# Redesigning a nanobody against an acidic surface of a MIP18 family-like domain

The surface covered by the binder consisted of helices rich in glutamate and aspartate, together with neighbouring loops and a few nonpolar side chains. It belonged to a bacterial MIP18 family-like domain-containing protein, and the binder was a nanobody of 114 residues. All structures and binding effects described here were computed rather than measured.

Target sequence: MSETLEMKPASEEELREALYDVVDPELGIDVVNLGLIYGIHIDDSNVATIDMTLTSAACPLTDVIEDQAKSATDGLVSELRINWVWMPPWGPDKITDDGREQLRALGFNV

Starting nanobody: QVQLVESGGGLVQAEGSLRLSCLVSGDTDSKNTMGWYRQAPGKQREFVARILDSGRLNYADSVRGRFTISKDNSKKTLYLQMGSLQPEDTAVYYCRLRDSRSYWGQGTQVTVSS

The predicted pose of the binder on its target:
């Protein structure tokens, strides 16, 4: 009864919406608004692969972000995978208008 | 302007039930996502359940099978039916609506005693 729709593969928009719950632990801003998502791919088996980058080369953040992403997308996909990518290099121009507003509220000069 | 007001929280014994309500006021985009989140003392706010714009329901594993999210558009109200409550469910529960911006309620306390 909890499923009112036929079981269908998740859409890119549904996955992006869930990913707003995933935050960069250094900035406290979600990965969507920081422009960290370079791609969303869903295969015929409802396995999602997210092409994602980081604002810096700090290695420990990948495990935290992966855990958050898996939790946020639980029940939407059969499996979530993150493909960490570094090209093109991330820059502040990728931050959305909402992301800039949130950063300014936290005191960043953006 | 959009405002969200939660109600229905309280003290309940383990294995009990509660129904939370979230009244939405103001004009919202017809395309939106609504959900429930919770924050226990000393913990980060965590996802509980959401209704995606597509109508798909999405639950955290810790509540799947015990909680049911629903909404009544005619009453502009989002609900969370909570069953088989355990002390670990004790938290402040927040309603969220996201269209182009994110809106949060003030929260309602749920306390589950053993």

Residues are numbered sequentially along each chain, not by an antibody scheme. In the starting model, the binder's Tyr37, Arg50 and Arg96 converged on target Asp21, while its Thr33, Leu52 and Arg98 lay against target Glu17. Binder Ser54 and Arg56 engaged target Glu14. Each round made one change to the running best, initially the starting design.

## CDR2 beside target Ala18 and Asp21

After the change of arginine 50 to leucine in round 1, the binder was predicted to bind far more loosely. Arg50 had formed a salt bridge with target Asp21, rested against Ala18 and hydrogen-bonded to the backbone of Ala72. Leucine can make neither polar interaction, and the variant could not be placed reliably on the target.

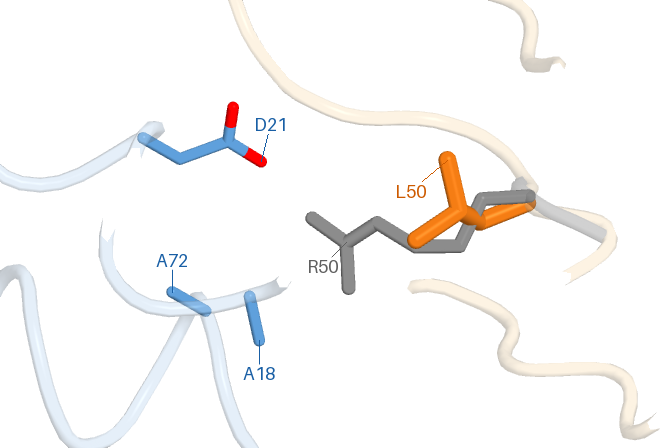
Arginine 50 to leucine, overlaid on the earlier pose, with the old side chain in gray, the new in orange and target Ala18, Asp21 and Ala72 in blue. The close-ups each come from a single predicted structure, whose polar contacts are dashed; the text counts only contacts that most of the models share.

In round 2, computational scoring placed arginine 50 to isoleucine far below the running best. No dependable pose emerged, plausibly because this branched hydrocarbon also offered nothing to the carboxylate of target Asp21.

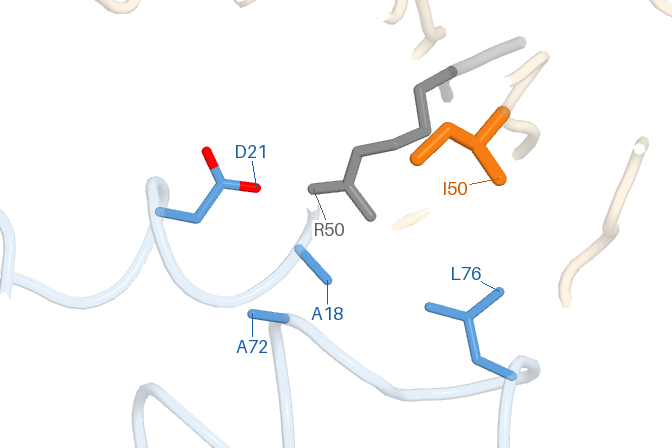
Arginine 50 to isoleucine, with target Ala18, Asp21, Ala72 and Leu76.

Introduced in round 3, arginine 50 to valine was a large setback for predicted binding. Valine is shorter still and lacks arginine's charge, and the position of this variant on the target was likewise uncertain.

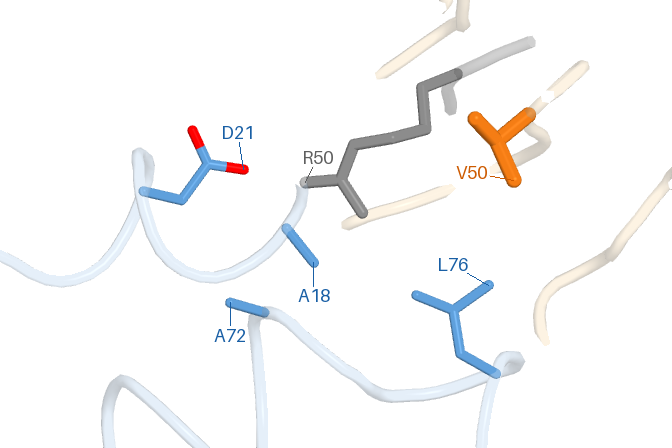
Arginine 50 to valine, with target Ala18, Asp21, Ala72 and Leu76.

Round 4 changed arginine 50 to tryptophan, and the modelled affinity fell steeply. Again no trustworthy complex was obtained, suggesting that bulk and a neutral hydrogen-bond donor could not replace the charged guanidinium group.

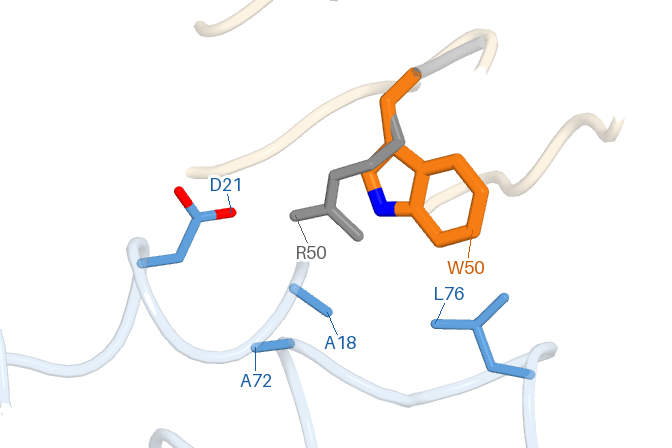
Arginine 50 to tryptophan, overlaid on the earlier pose beside target Ala18, Asp21, Ala72 and Leu76.

## CDR3 along target Glu17, Tyr20 and Asp21

Next to the running best, the arginine 98 to phenylalanine variant of round 5 was predicted to bind far worse. Arg98 had lain against target Glu17 and Tyr20 and formed a salt bridge with the glutamate. A phenyl ring could in principle pack beside a tyrosine, but it has no polar group for Glu17, and the variant found no convincing placement.

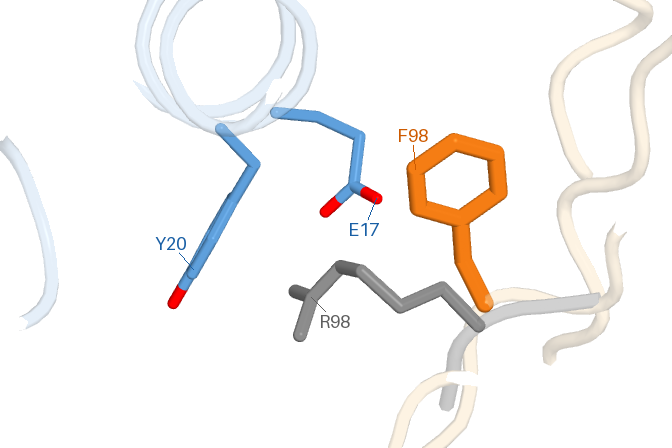
Arginine 98 to phenylalanine, overlaid on the earlier pose beside target Glu17 and Tyr20.

Judged against the running best, arginine 96 to lysine conferred improved predicted binding in round 6 and was carried forward. Lysine preserved the salt bridge to target Asp21. Elsewhere, binder Arg64 gained a hydrogen bond to the backbone of target Gly75, while the binder's Arg50, Ser54 and Asn58 lost theirs to target Ala72, Glu14 and Asp74, respectively. A smaller cationic group apparently sufficed here, although these contacts did not explain why it was preferred.

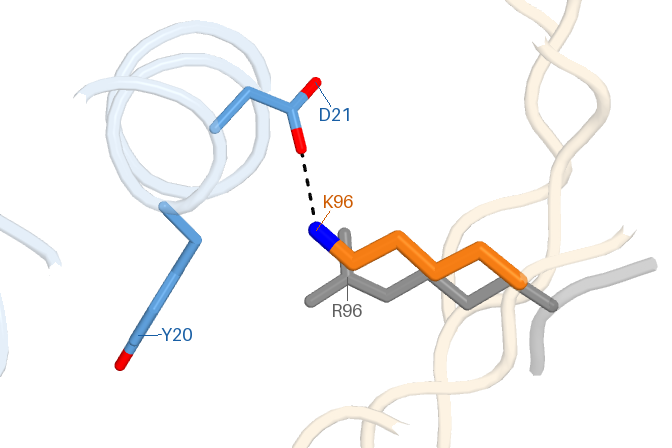
Arginine 96 to lysine, with target Tyr20 and Asp21.

After the change of arginine 98 to lysine in round 7, the binder was expected to bind more loosely. Unlike arginine, Lys98 made no consistent contact with the target. The pose shifted, and binder Thr33 came away from target Glu17, although Arg50 recovered its bond to the target backbone at Ala72. Positive charge alone therefore seemed insufficient at position 98.

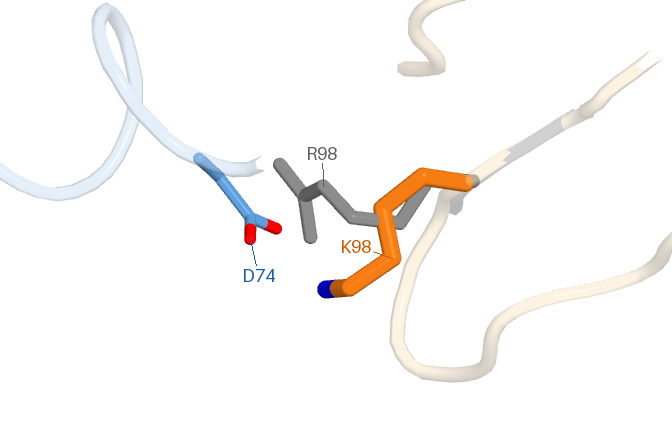
Arginine 98 to lysine, with the previous binder overlaid on the new pose and target Asp74 drawn.

## CDR2 between the target's helix and loop

Scoring in round 8 placed arginine 50 to glutamate far below the running best in predicted binding. In the Lys96 design, Arg50 still touched target Ala18 and paired with Asp21. Glutamate would set one negative charge against another, a likely reason why no reliable pose was found.

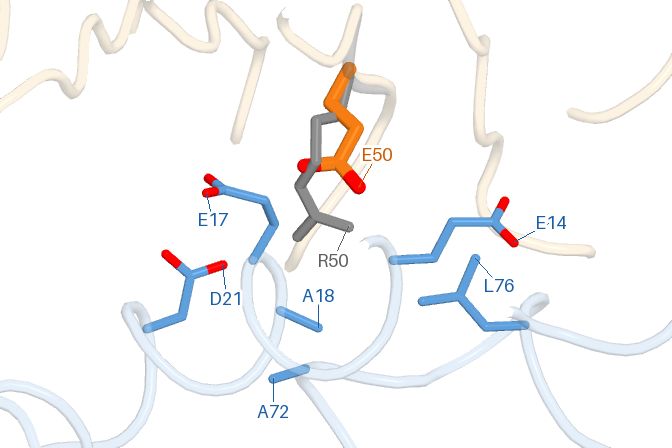
Arginine 50 to glutamate, overlaid on the earlier pose among target residues including Ala18 and Asp21.

Introduced into the Lys96 design in round 9, arginine 50 to tryptophan was again a severe setback for modelled binding. The complex remained poorly defined, so the lysine evidently did not compensate for losing the arginine's salt bridge to target Asp21.

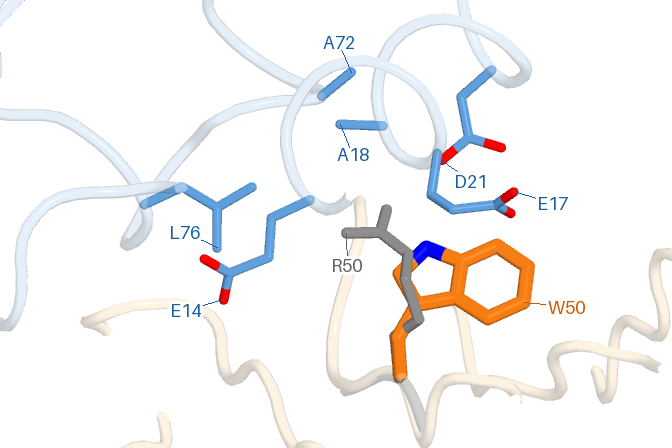
Arginine 50 to tryptophan, overlaid on the earlier pose near target Glu14, Glu17, Ala18 and Asp21.

Round 10 changed asparagine 58 to serine, and the computed affinity fell. Asn58 had hydrogen-bonded to target Glu14 and touched both Glu14 and Leu76, whereas the shorter serine reached only Leu76. Binder Arg64 also lost its bond to target Gly75. The binder's Arg50, Leu52 and Ser54 regained contacts with target Ala72, Leu76 and Glu14, respectively, but these apparently did not offset the losses.

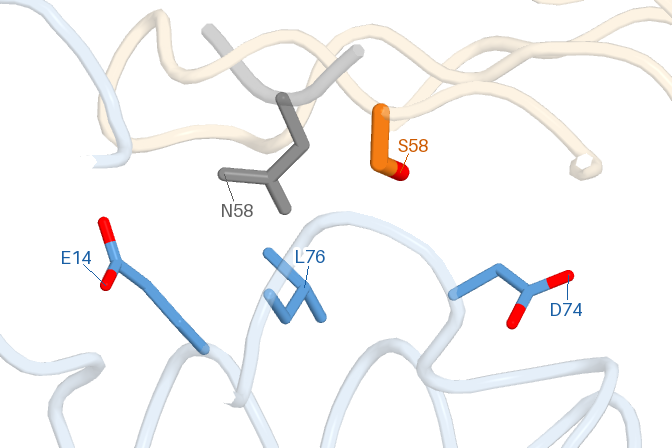
Asparagine 58 to serine, with target Glu14, Asp74 and Leu76.

Next to the running best, the arginine 50 to lysine variant of round 11 was predicted to bind much worse. It could not be positioned with confidence despite retaining the positive charge. This suggested that spanning target Ala18 and Asp21 depended on arginine's particular length and its flat head of several hydrogen-bond donors.

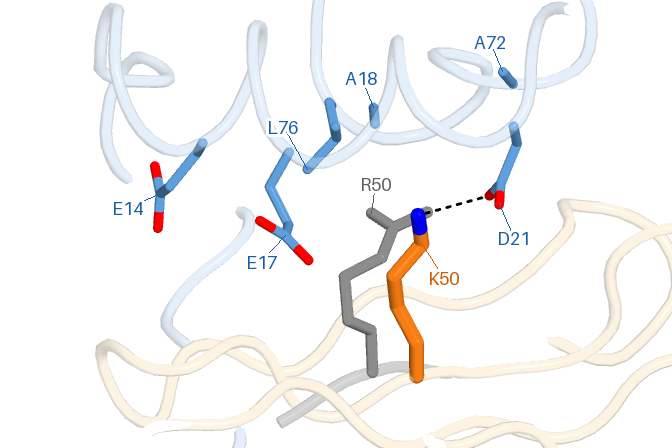
Arginine 50 to lysine, with target Glu14, Glu17, Ala18, Asp21, Ala72 and Leu76.

Judged against the running best, serine 54 to histidine conferred diminished predicted binding in round 12. Ser54 had hydrogen-bonded to target Glu13, whereas histidine bonded to and leaned on Glu14. Binder Arg50 regained its bond to target Ala72, but binder Asp53 came close to the like-charged target Glu13. That repulsion may have contributed, although the contacts did not settle the cause.

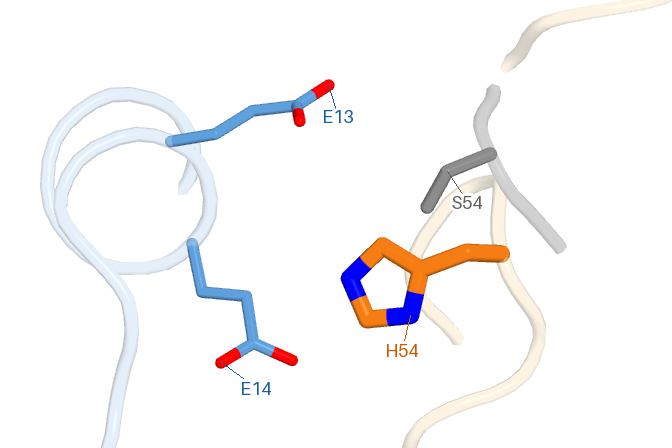
Serine 54 to histidine, with target Glu13 and Glu14.

After arginine 50 was changed to leucine in round 13, now alongside Lys96, the binder was expected to bind far more loosely. As in round 1, the side chain that paired with target Asp21 was gone, and no credible pose remained.

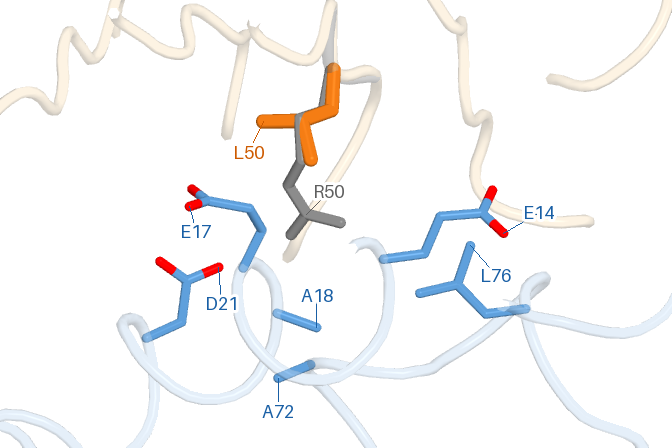
Arginine 50 to leucine, overlaid on the earlier pose near target Glu14, Glu17, Ala18 and Asp21.

## The side chains around target Glu17

In round 14, computational scoring placed arginine 98 to histidine above the running best, and the change was kept alongside Lys96. Histidine maintained the packing against target Glu17 and Tyr20 and replaced the salt bridge to Glu17 with a hydrogen bond. The binder's Arg50, Ser54 and Asn58 also recovered the hydrogen bonds lost in round 6. Imidazole is flat and polar like guanidinium, and the more compact side chain may have let CDR2 settle against the target.

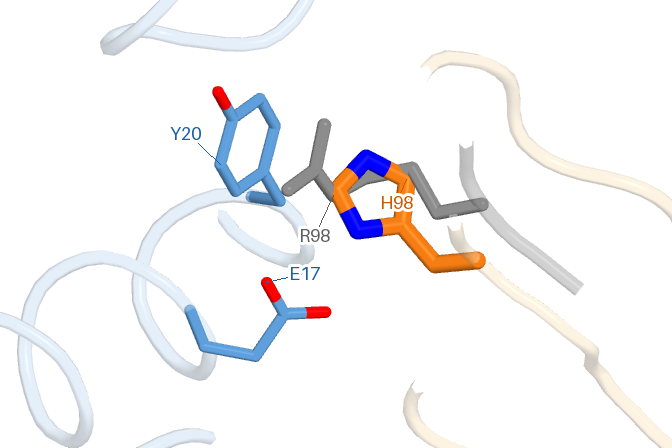
Arginine 98 to histidine, with target Glu17 and Tyr20.

Introduced in round 15, histidine 98 to valine was a large setback for predicted binding. Valine still touched target Tyr20 but lost both the hydrogen bond and the packing with Glu17. Binder Asp53 gained a backbone hydrogen bond to that glutamate, at the cost of bringing like charges together. Binder Arg101 also met target Asp98, and binder Asp61 no longer rested on target Asp74. Together with the phenylalanine and lysine variants, this implied that position 98 needed a sustained polar contact with target Glu17.

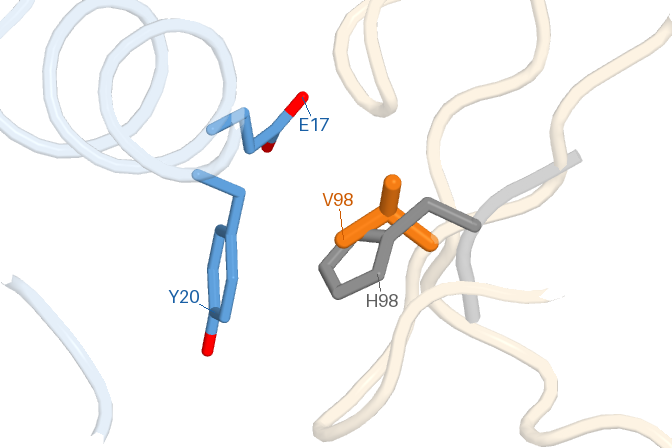
Histidine 98 to valine, with target Glu17 and Tyr20.

Round 16 changed leucine 52 to phenylalanine, and the modelled affinity rose, so this variant became the running best. In the preceding design, Leu52 had touched target Glu14 and Glu17. Phenylalanine kept these contacts and also reached Leu76, probably burying more nonpolar surface between the target's helix and loop.

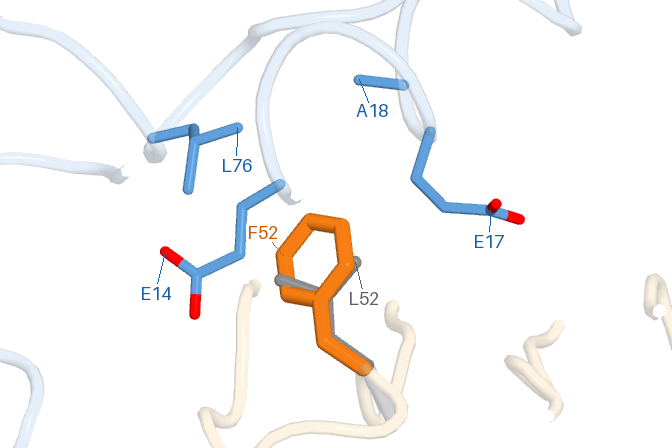
Leucine 52 to phenylalanine, with target Glu14, Glu17, Ala18 and Leu76.

## The interface as a whole

The best design overall combined Phe52, Lys96 and His98. It was predicted to bind far better than the starting nanobody, and its interface was modelled with confidence.

Final nanobody: QVQLVESGGGLVQAEGSLRLSCLVSGDTDSKNTMGWYRQAPGKQREFVARIFDSGRLNYADSVRGRFTISKDNSKKTLYLQMGSLQPEDTAVYYCKLHDSRSYWGQGTQVTVSS

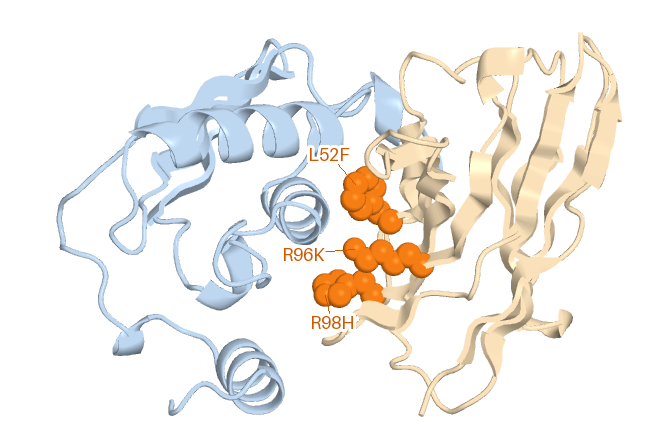
The whole final complex, with the target in pale blue, the binder in pale orange and the side chains that differ from the start as orange spheres.

The predictions favored a binder that met target Asp21 with arginine at position 50 and lysine at position 96. At position 98 they favored a flat, polar side chain, preferably histidine, that bonded to target Glu17 while resting against Tyr20. At position 52 they preferred an aromatic ring that reached target Leu76. The binder's Tyr37, Arg56 and Arg101 supplied further polar contacts to target Asp21, Glu14 and Glu101, respectively, but were never varied.

The predictions disfavored every replacement tried for binder Arg50, nonpolar residues or lysine at position 98, histidine in place of Ser54 and serine in place of Asn58. On this acidic surface, side-chain shape appeared to matter alongside charge, since the same change of arginine to lysine improved predicted binding at position 96, weakened it at 98 and greatly weakened it at 50.